# A helical minibinder against a gamma-glutamylcyclotransferase family protein

The starting design is a 71-residue minibinder that lays two helices against a gamma-glutamylcyclotransferase family protein from Bacillaceae.

Target sequence: MFRNLLRGGDIKVRLVFCYGTLRHGESNHSVIKGAILRETTSWTKGTLYDTRNGYPALIESDEGKVYGEVYEVNEQHLERIDILEGFQEGRNHNLYDRIVRTIESKNGNYEAITYVMREPEDHFIEIEGGDWGLYRNKLS

Starting binder sequence: MSIKEQRRATLDGQAEVREGIATVFYLEDQVVDHPENFPGDAYARLEETLGKLIEARDALSAIMAELDKME

Predicted structure:
Amino acid sequence: MFRNLLRGGDIKVRLVFCYGTLRHGESNHSVIKGAILRETTSWTKGTLYDTRNGYPALIESDEGKVYGEVYEVNEQHLERIDILEGFQEGRNHNLYDRIVRTIESKNGNYEAITYVMREPEDHFIEIEGGDWGLYRNKLS
Amino acid sequence: MSIKEQRRATLDGQAEVREGIATVFYLEDQVVDHPENFPGDAYARLEETLGKLIEARDALSAIMAELDKME
């Protein structure tokens, strides 16, 4: 079969921007076990909130800055992330929407899959500085 | 309990289901890495469990939608 031939020339890199529990050292990082880290430090526009349930939410905004990591993922990783984040095609009200957006780094820009919420809940707490890892360390 | 408090409690429940989903993924990896340590049908049972967790989360989402209509 020609699966290996497709790998050689036609394999598409799937990139995911991880700003929360999927980041290295965070509670759900094992969901992307074996993914290739492309950028340790990267960022995109938006506002980061603490959902107060152990994970953050990125709300799209023309202002603000949210820090995270960029990973290369395979199809299994992406299926698992979709399930974890509550994204399913055909459902009108996903927990998170899955979008592709520009992620910036000192080494250049990436087009990466990013999971976002449409709007925060009243009880969410804005994370000043937009960095889940720093915020979580202050809580502990 | 107000509608807003009921909505928050429902979101808390969804967060617990989310953690269960992550645990199933971890266990699936353990079955793949160490199949000799599990019954032969362990992976299939984990996939069935995953389906039930997704159904539970979706049911909680339907409750959320009904609560939104009551506002």

Helix 1 supplies most of the interface. Its Ile21 and Phe25, together with Leu50 and Ile54 of helix 2, gather around target Ile83. Nearby, binder Arg18 lies against target Tyr55 and Leu84 and forms a salt bridge with target Glu85. Charge pairs flank this center: binder Lys4 and Arg7 meet target Asp122 and Glu121, while binder Glu28, Asp29 and Asp33 meet target Arg80 and Lys33.

All structures and binding effects here are computed estimates that only experiments could confirm. Each variant is built from, and compared with, the best design so far, called the incumbent. Residues belong to the binder unless labeled as the target's.

## The binding face of helix 1

The first variant combines Arg8 to Asp, Asp12 to Thr and Phe25 to Asp, and it ranks far worse. It yields no reliable binding geometry, so only the original contacts offer clues. Arg8 lies against target His123, Asp12 hydrogen-bonds to target Asn53, and Phe25 covers target Val31, Arg80 and Ile83. Placing a carboxylate on that largely nonpolar patch is plausibly costly, though any of the mutations could contribute.

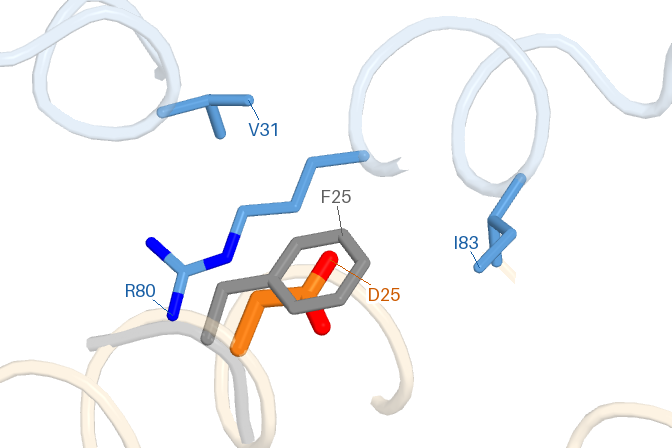
Phe25 to Asp, laid onto the earlier design's pose near target Val31, Arg80 and Ile83, with the old side chain gray, the new one orange and target residues blue. The close-ups each come from a single predicted structure, whose polar contacts are dashed; the text counts only contacts that most of the models share.

Changing Ala15 to Leu, Arg18 to Tyr and Phe25 to Tyr gives a much poorer predicted binder, again with an uncertain placement. Leucine adds bulk where alanine meets target Asn53, and Tyr25 brings a hydroxyl to the nonpolar patch. Tyr18 cannot supply the positive charge that pairs with target Glu85.

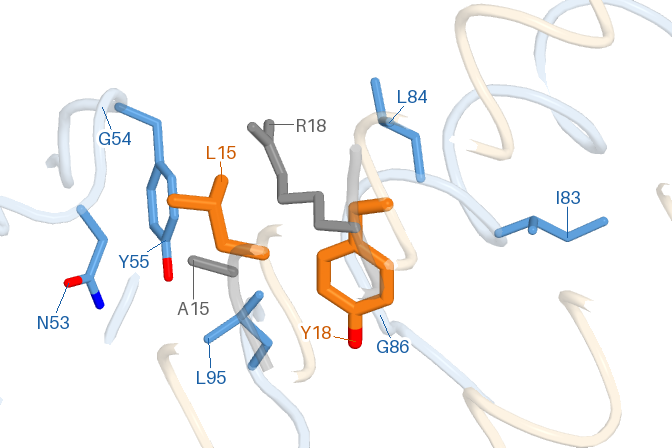
Arg18 to Tyr and Ala15 to Leu, with target Asn53, Tyr55 and Leu84.

Together, Arg8 to Phe, Asp29 to Gly and Tyr43 to Ile are expected to reduce affinity sharply. Phe8 preserves the contact with target His123, and position 43 has no lasting target contact in either form. Gly29, however, gives up a salt bridge to target Arg80, and Asp12 loses its hydrogen bond to target Asn53. These polar losses may explain the drop.

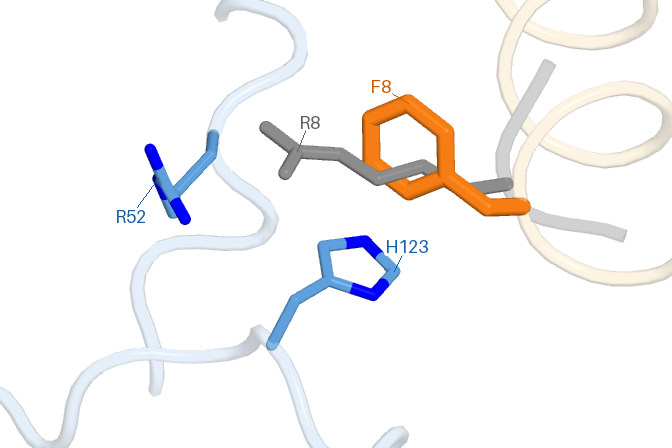
Arg8 to Phe, with target Arg52 and His123.

A variant with Ala9 to Leu and Gln14 to Phe ranks better and becomes the incumbent. Position 9 stays clear of the target. Gln14 only grazes target Leu95, whereas the phenyl ring rests against it, and Leu11 joins that contact. Arg8 also no longer sits near the like charge of target Arg52. Fuller burial of the target leucine is a reasonable, though unproven, explanation.

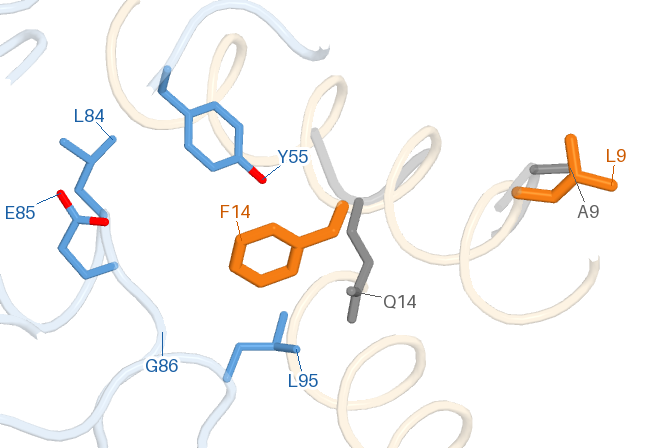
Gln14 to Phe and Ala9 to Leu, with target Leu95 and Tyr55.

## Helix 2 and the loop around target Arg91

Next come Ala22 to Gly, Glu55 to Ala and Arg57 to Gln, which produce a far better predicted binder and the new incumbent. Position 22 only brushes target Asn28 and Leu84 before and after, and position 55 makes no persistent contact.

Arg57 hydrogen-bonds to the backbone of target Ile83 but holds a positive charge close to target Arg91. Neutral glutamine keeps the backbone bond and also hydrogen-bonds to that arginine. Farther along helix 2, Met64 and Asp68 engage target His93, although the contact between Leu11 and target Leu95 is among those lost. Replacing repulsion with a hydrogen bond is the likeliest source of the gain, but Gln57 is not tested alone.

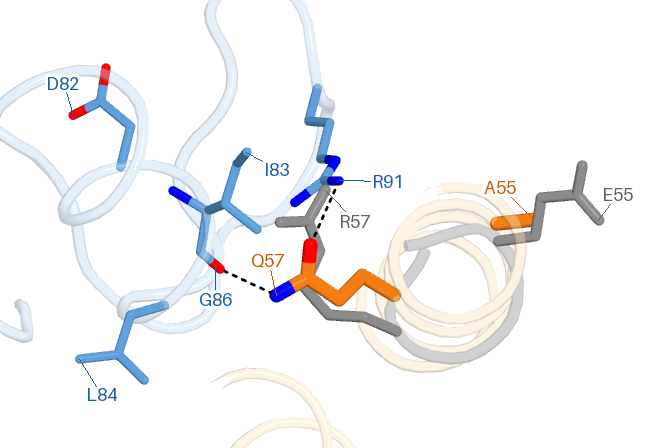
Arg57 to Gln and Glu55 to Ala, with target Ile83, Gly86 and Arg91.

## The charged flanks and the pocket at target Glu85

Glu28 to Asp with Asp33 to Glu leaves the ranking essentially unchanged. The shorter Asp28 hardly reaches target Arg80, while Glu33 maintains the salt bridge to target Lys33. The bridge from position 28 appears dispensable, perhaps because Asp29 pairs with the same arginine.

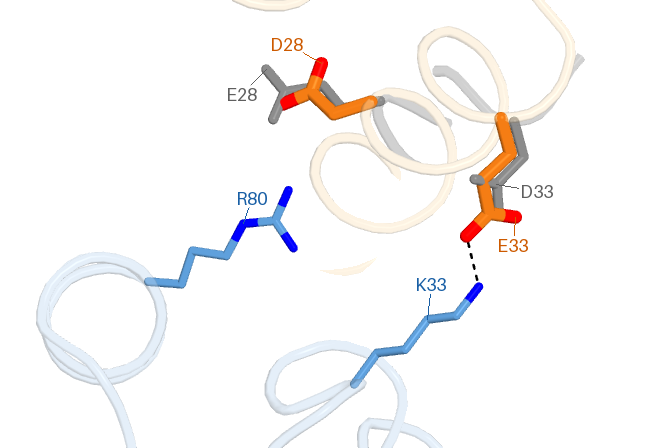
Asp33 to Glu and Glu28 to Asp, with target Lys33 and Arg80.

The combination of Arg7 to His, Arg18 to Ser and Gly22 to Val is expected to hurt badly. His7 loses the salt bridge to target Glu121. In the incumbent, Arg18 hydrogen-bonds to target Thr21 as well as engaging target Tyr55, Leu84 and Glu85, and serine keeps only a faint touch on the leucine. Val22 reaches target Val31, but Ile21 parts from target Leu84 and Asp12 loses its bond to target Asn53. Losing the arginines probably outweighs the added nonpolar contact.

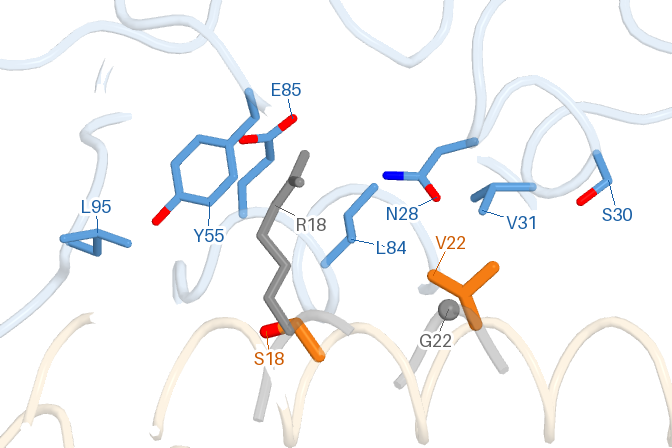
Arg18 to Ser and Gly22 to Val, with target Val31, Tyr55, Leu84 and Glu85.

With Lys4 to Gln, Glu28 to Lys and Asp68 to Asn, predicted affinity stays about level. The salt bridges to target Asp122 and Arg80 from positions 4 and 28 disappear, while Asn68 retains the hydrogen bond to target His93. Exposed charge pairs often contribute little because water competes for them, which may apply here.

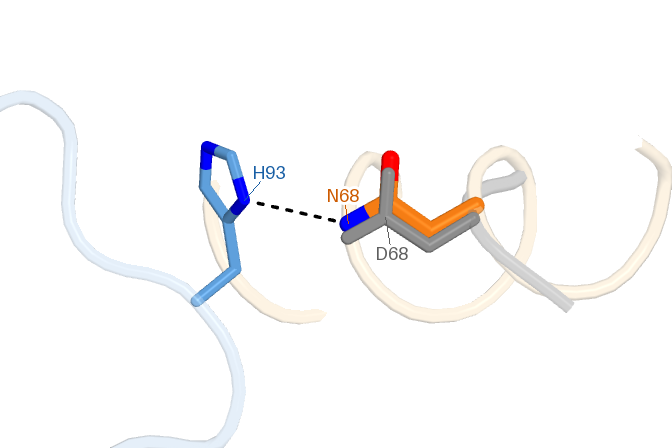
Asp68 to Asn, with target His93.

The variant carrying Arg8 to Lys and Arg18 to Gln ranks worse. Lys8 still lies against target His123. Gln18 stays in contact with target Tyr55 and Leu84 and hydrogen-bonds to the leucine's backbone, but the links to target Thr21 and Glu85 are gone. Gln57 also loses its bond to target Arg91. A neutral amide seems only a partial substitute for arginine's charged tip.

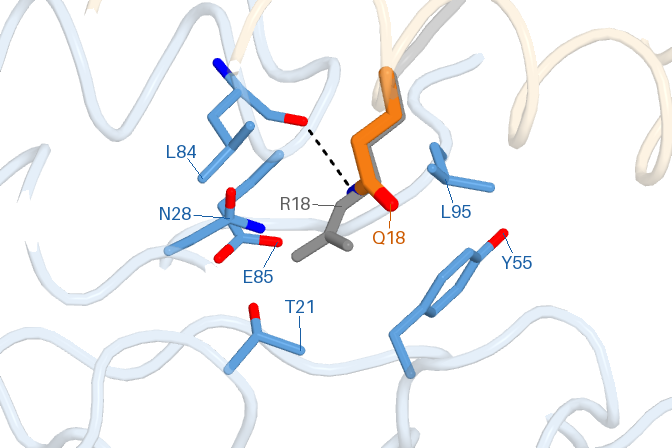
Arg18 to Gln, with target Thr21, Tyr55, Leu84 and Glu85.

Pairing Asp12 to Leu with Arg18 to Val makes a much poorer predicted binder. Leu12 cannot hydrogen-bond to target Asn53. Val18 still touches target Tyr55 and Leu84 but offers nothing to target Thr21 or Glu85, and the hydrogen bonds from Gln57 and Asp68 to target Arg91 and His93 also lapse. Nonpolar contact alone appears insufficient in this region.

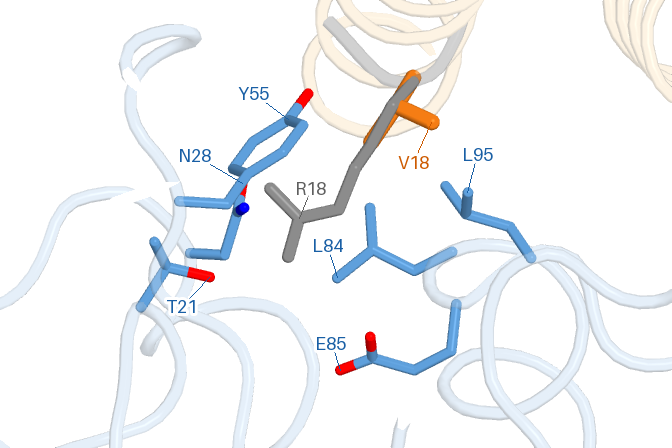
Arg18 to Val, with target Thr21, Tyr55, Leu84 and Glu85.

## Around target Arg91, Glu121 and Ile83

Gly22 to Ala and Asp58 to Ser are expected to make little difference. Ala22 touches the target as lightly as glycine does, and Ser58 replaces a salt bridge to target Arg91 with a hydrogen bond. Since this variant restores the original alanine, Gly22 probably contributes little to the earlier large gain.

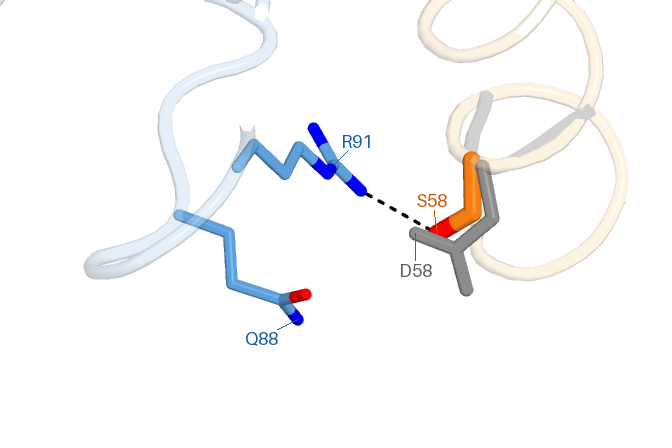
Asp58 to Ser, with target Gln88 and Arg91.

A variant with Leu11 to Gln and Asp33 to Pro ranks about even with the incumbent. Gln11 keeps the contact with target Glu121 and adds one with target His123, so this spot seems to accept a polar side chain. Pro33 abandons the salt bridge to target Lys33 at no apparent net cost.

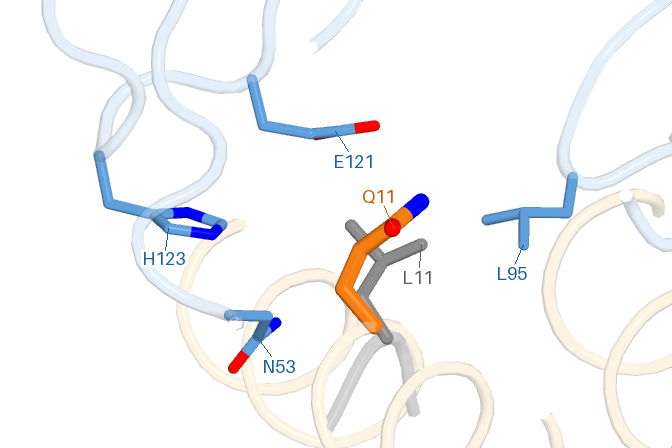
Leu11 to Gln, with target Glu121 and His123.

Introducing Phe14 to Lys, Phe25 to Tyr and Met64 to Lys is expected to reduce affinity. Lys14 still meets target Leu95, and Tyr25 covers the same residues as phenylalanine. Lys64 leaves target His93 for a salt bridge with target Glu121. Meanwhile Leu50, Gln57 and Ser61 lose their links to target Ile83, Arg91 and the His93 backbone, respectively. Disturbed seating of helix 2 may therefore matter more than the new hydroxyl.

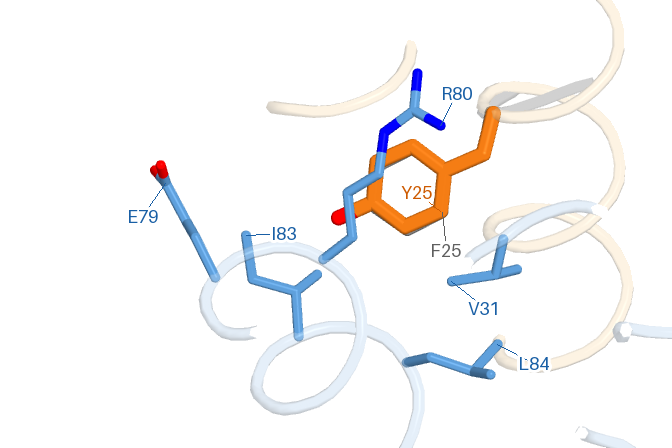
Phe25 to Tyr, with target Val31, Arg80 and Ile83.

Asp29 to Ile, Ile54 to Thr and Ser61 to Arg together rank far worse. Ile29 trades the salt bridge to target Arg80 for contact with target Lys33, and the smaller Thr54 scarcely reaches target Ile83. Arg61 replaces a hydrogen bond to the backbone of target His93 with a bulky positive group beside target Arg91, and Gln57 loses its bond to that arginine. Each mutation is a plausible liability, and the last recalls the repulsion seen with Arg57.

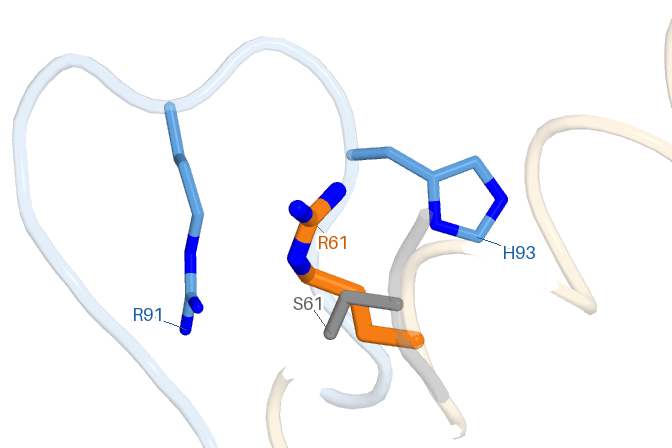
Ser61 to Arg, with target Arg91 and His93.

## The surface near target Leu95 and Asn53

Leu9 to Ala and Phe14 to Gln, both returns to the starting residues, have no clear effect on predicted binding. Position 9 remains away from the target, and Gln14 now lies against target Leu95 as the ring does. The earlier advantage of Leu9 and Phe14 thus seems to depend on the surrounding sequence. The incumbent keeps both.

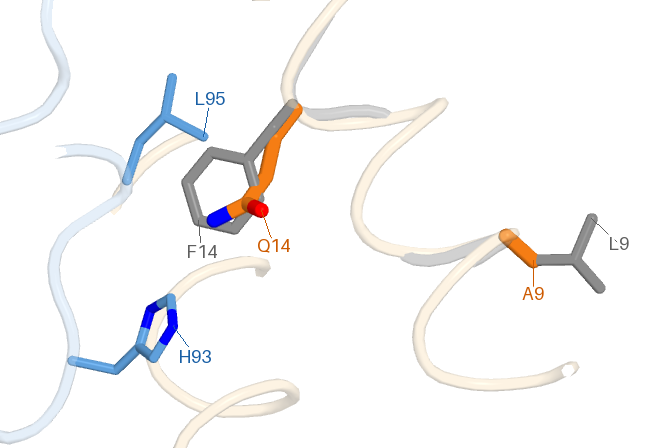
Phe14 to Gln and Leu9 to Ala, with target His93 and Leu95.

Combining Asp12 to Ser, Ala15 to Phe and Tyr26 to Ile gives a poorer predicted binder. Phe15 spreads across target Thr51, Asn53, Tyr55 and Tyr96, while position 26 still only skims target Ser30. However, Ser12 loses the hydrogen bond to target Asn53, Arg18 loses its bond to target Thr21, and Phe25 and Leu50 slip from target Val31 and Ile83. The large ring may gain its contacts by displacing more useful ones.

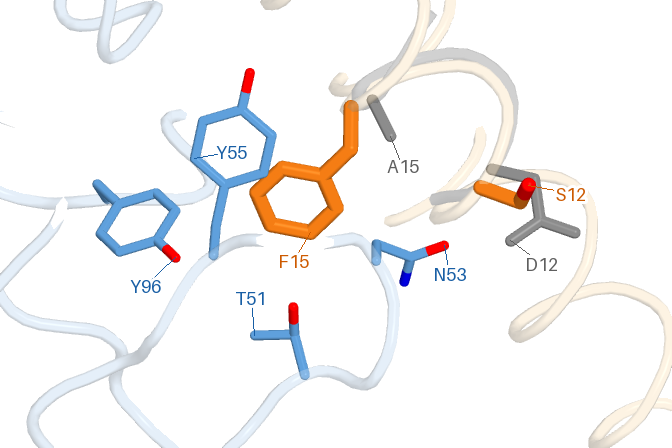
Ala15 to Phe and Asp12 to Ser, with target Thr51, Asn53, Tyr55 and Tyr96.

## What the target favors

The best design overall is the fifth variant, which carries Ala9 to Leu, Gln14 to Phe, Ala22 to Gly, Glu55 to Ala and Arg57 to Gln. It ranks far better than the starting design, and its interface is predicted with confidence.

Final binder sequence: MSIKEQRRLTLDGFAEVREGIGTVFYLEDQVVDHPENFPGDAYARLEETLGKLIAAQDALSAIMAELDKME

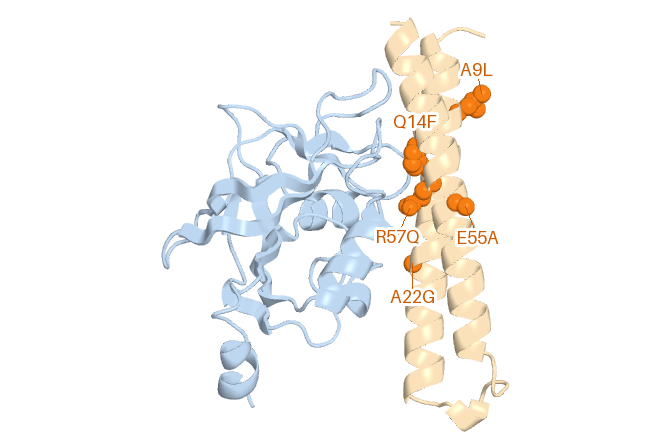
The final complex, with the target pale blue, the binder pale orange and side chains that differ from the start shown as orange spheres.

Because the mutations come in groups, preferences at single positions remain inferences. The predictions favor a nonpolar center of Ile21, Phe25, Leu50 and Ile54 around target Ile83. Beside it they favor Arg18, whose long chain lies against target Tyr55 and Leu84 while its tip reaches target Thr21 and Glu85. Every variant that replaces this arginine ranks worse. The same holds for Asp12, facing target Asn53, and Asp29, facing target Arg80.

On helix 2, the predictions favor neutral or acidic hydrogen-bonding partners for the loop bearing target Arg91 and His93: Gln57, Asp or Ser at 58, Ser61, and Asp or Asn at 68, with Met64 against the histidine. Positions 4, 9, 11, 28 and 33 appear tolerant, and position 14 accepts Phe or Gln. The changes to avoid, on this computed evidence, are positive charge beside target Arg91, smaller or charged side chains in the nonpolar center, added bulk at position 15, and exchanging the polar anchors for nonpolar contact.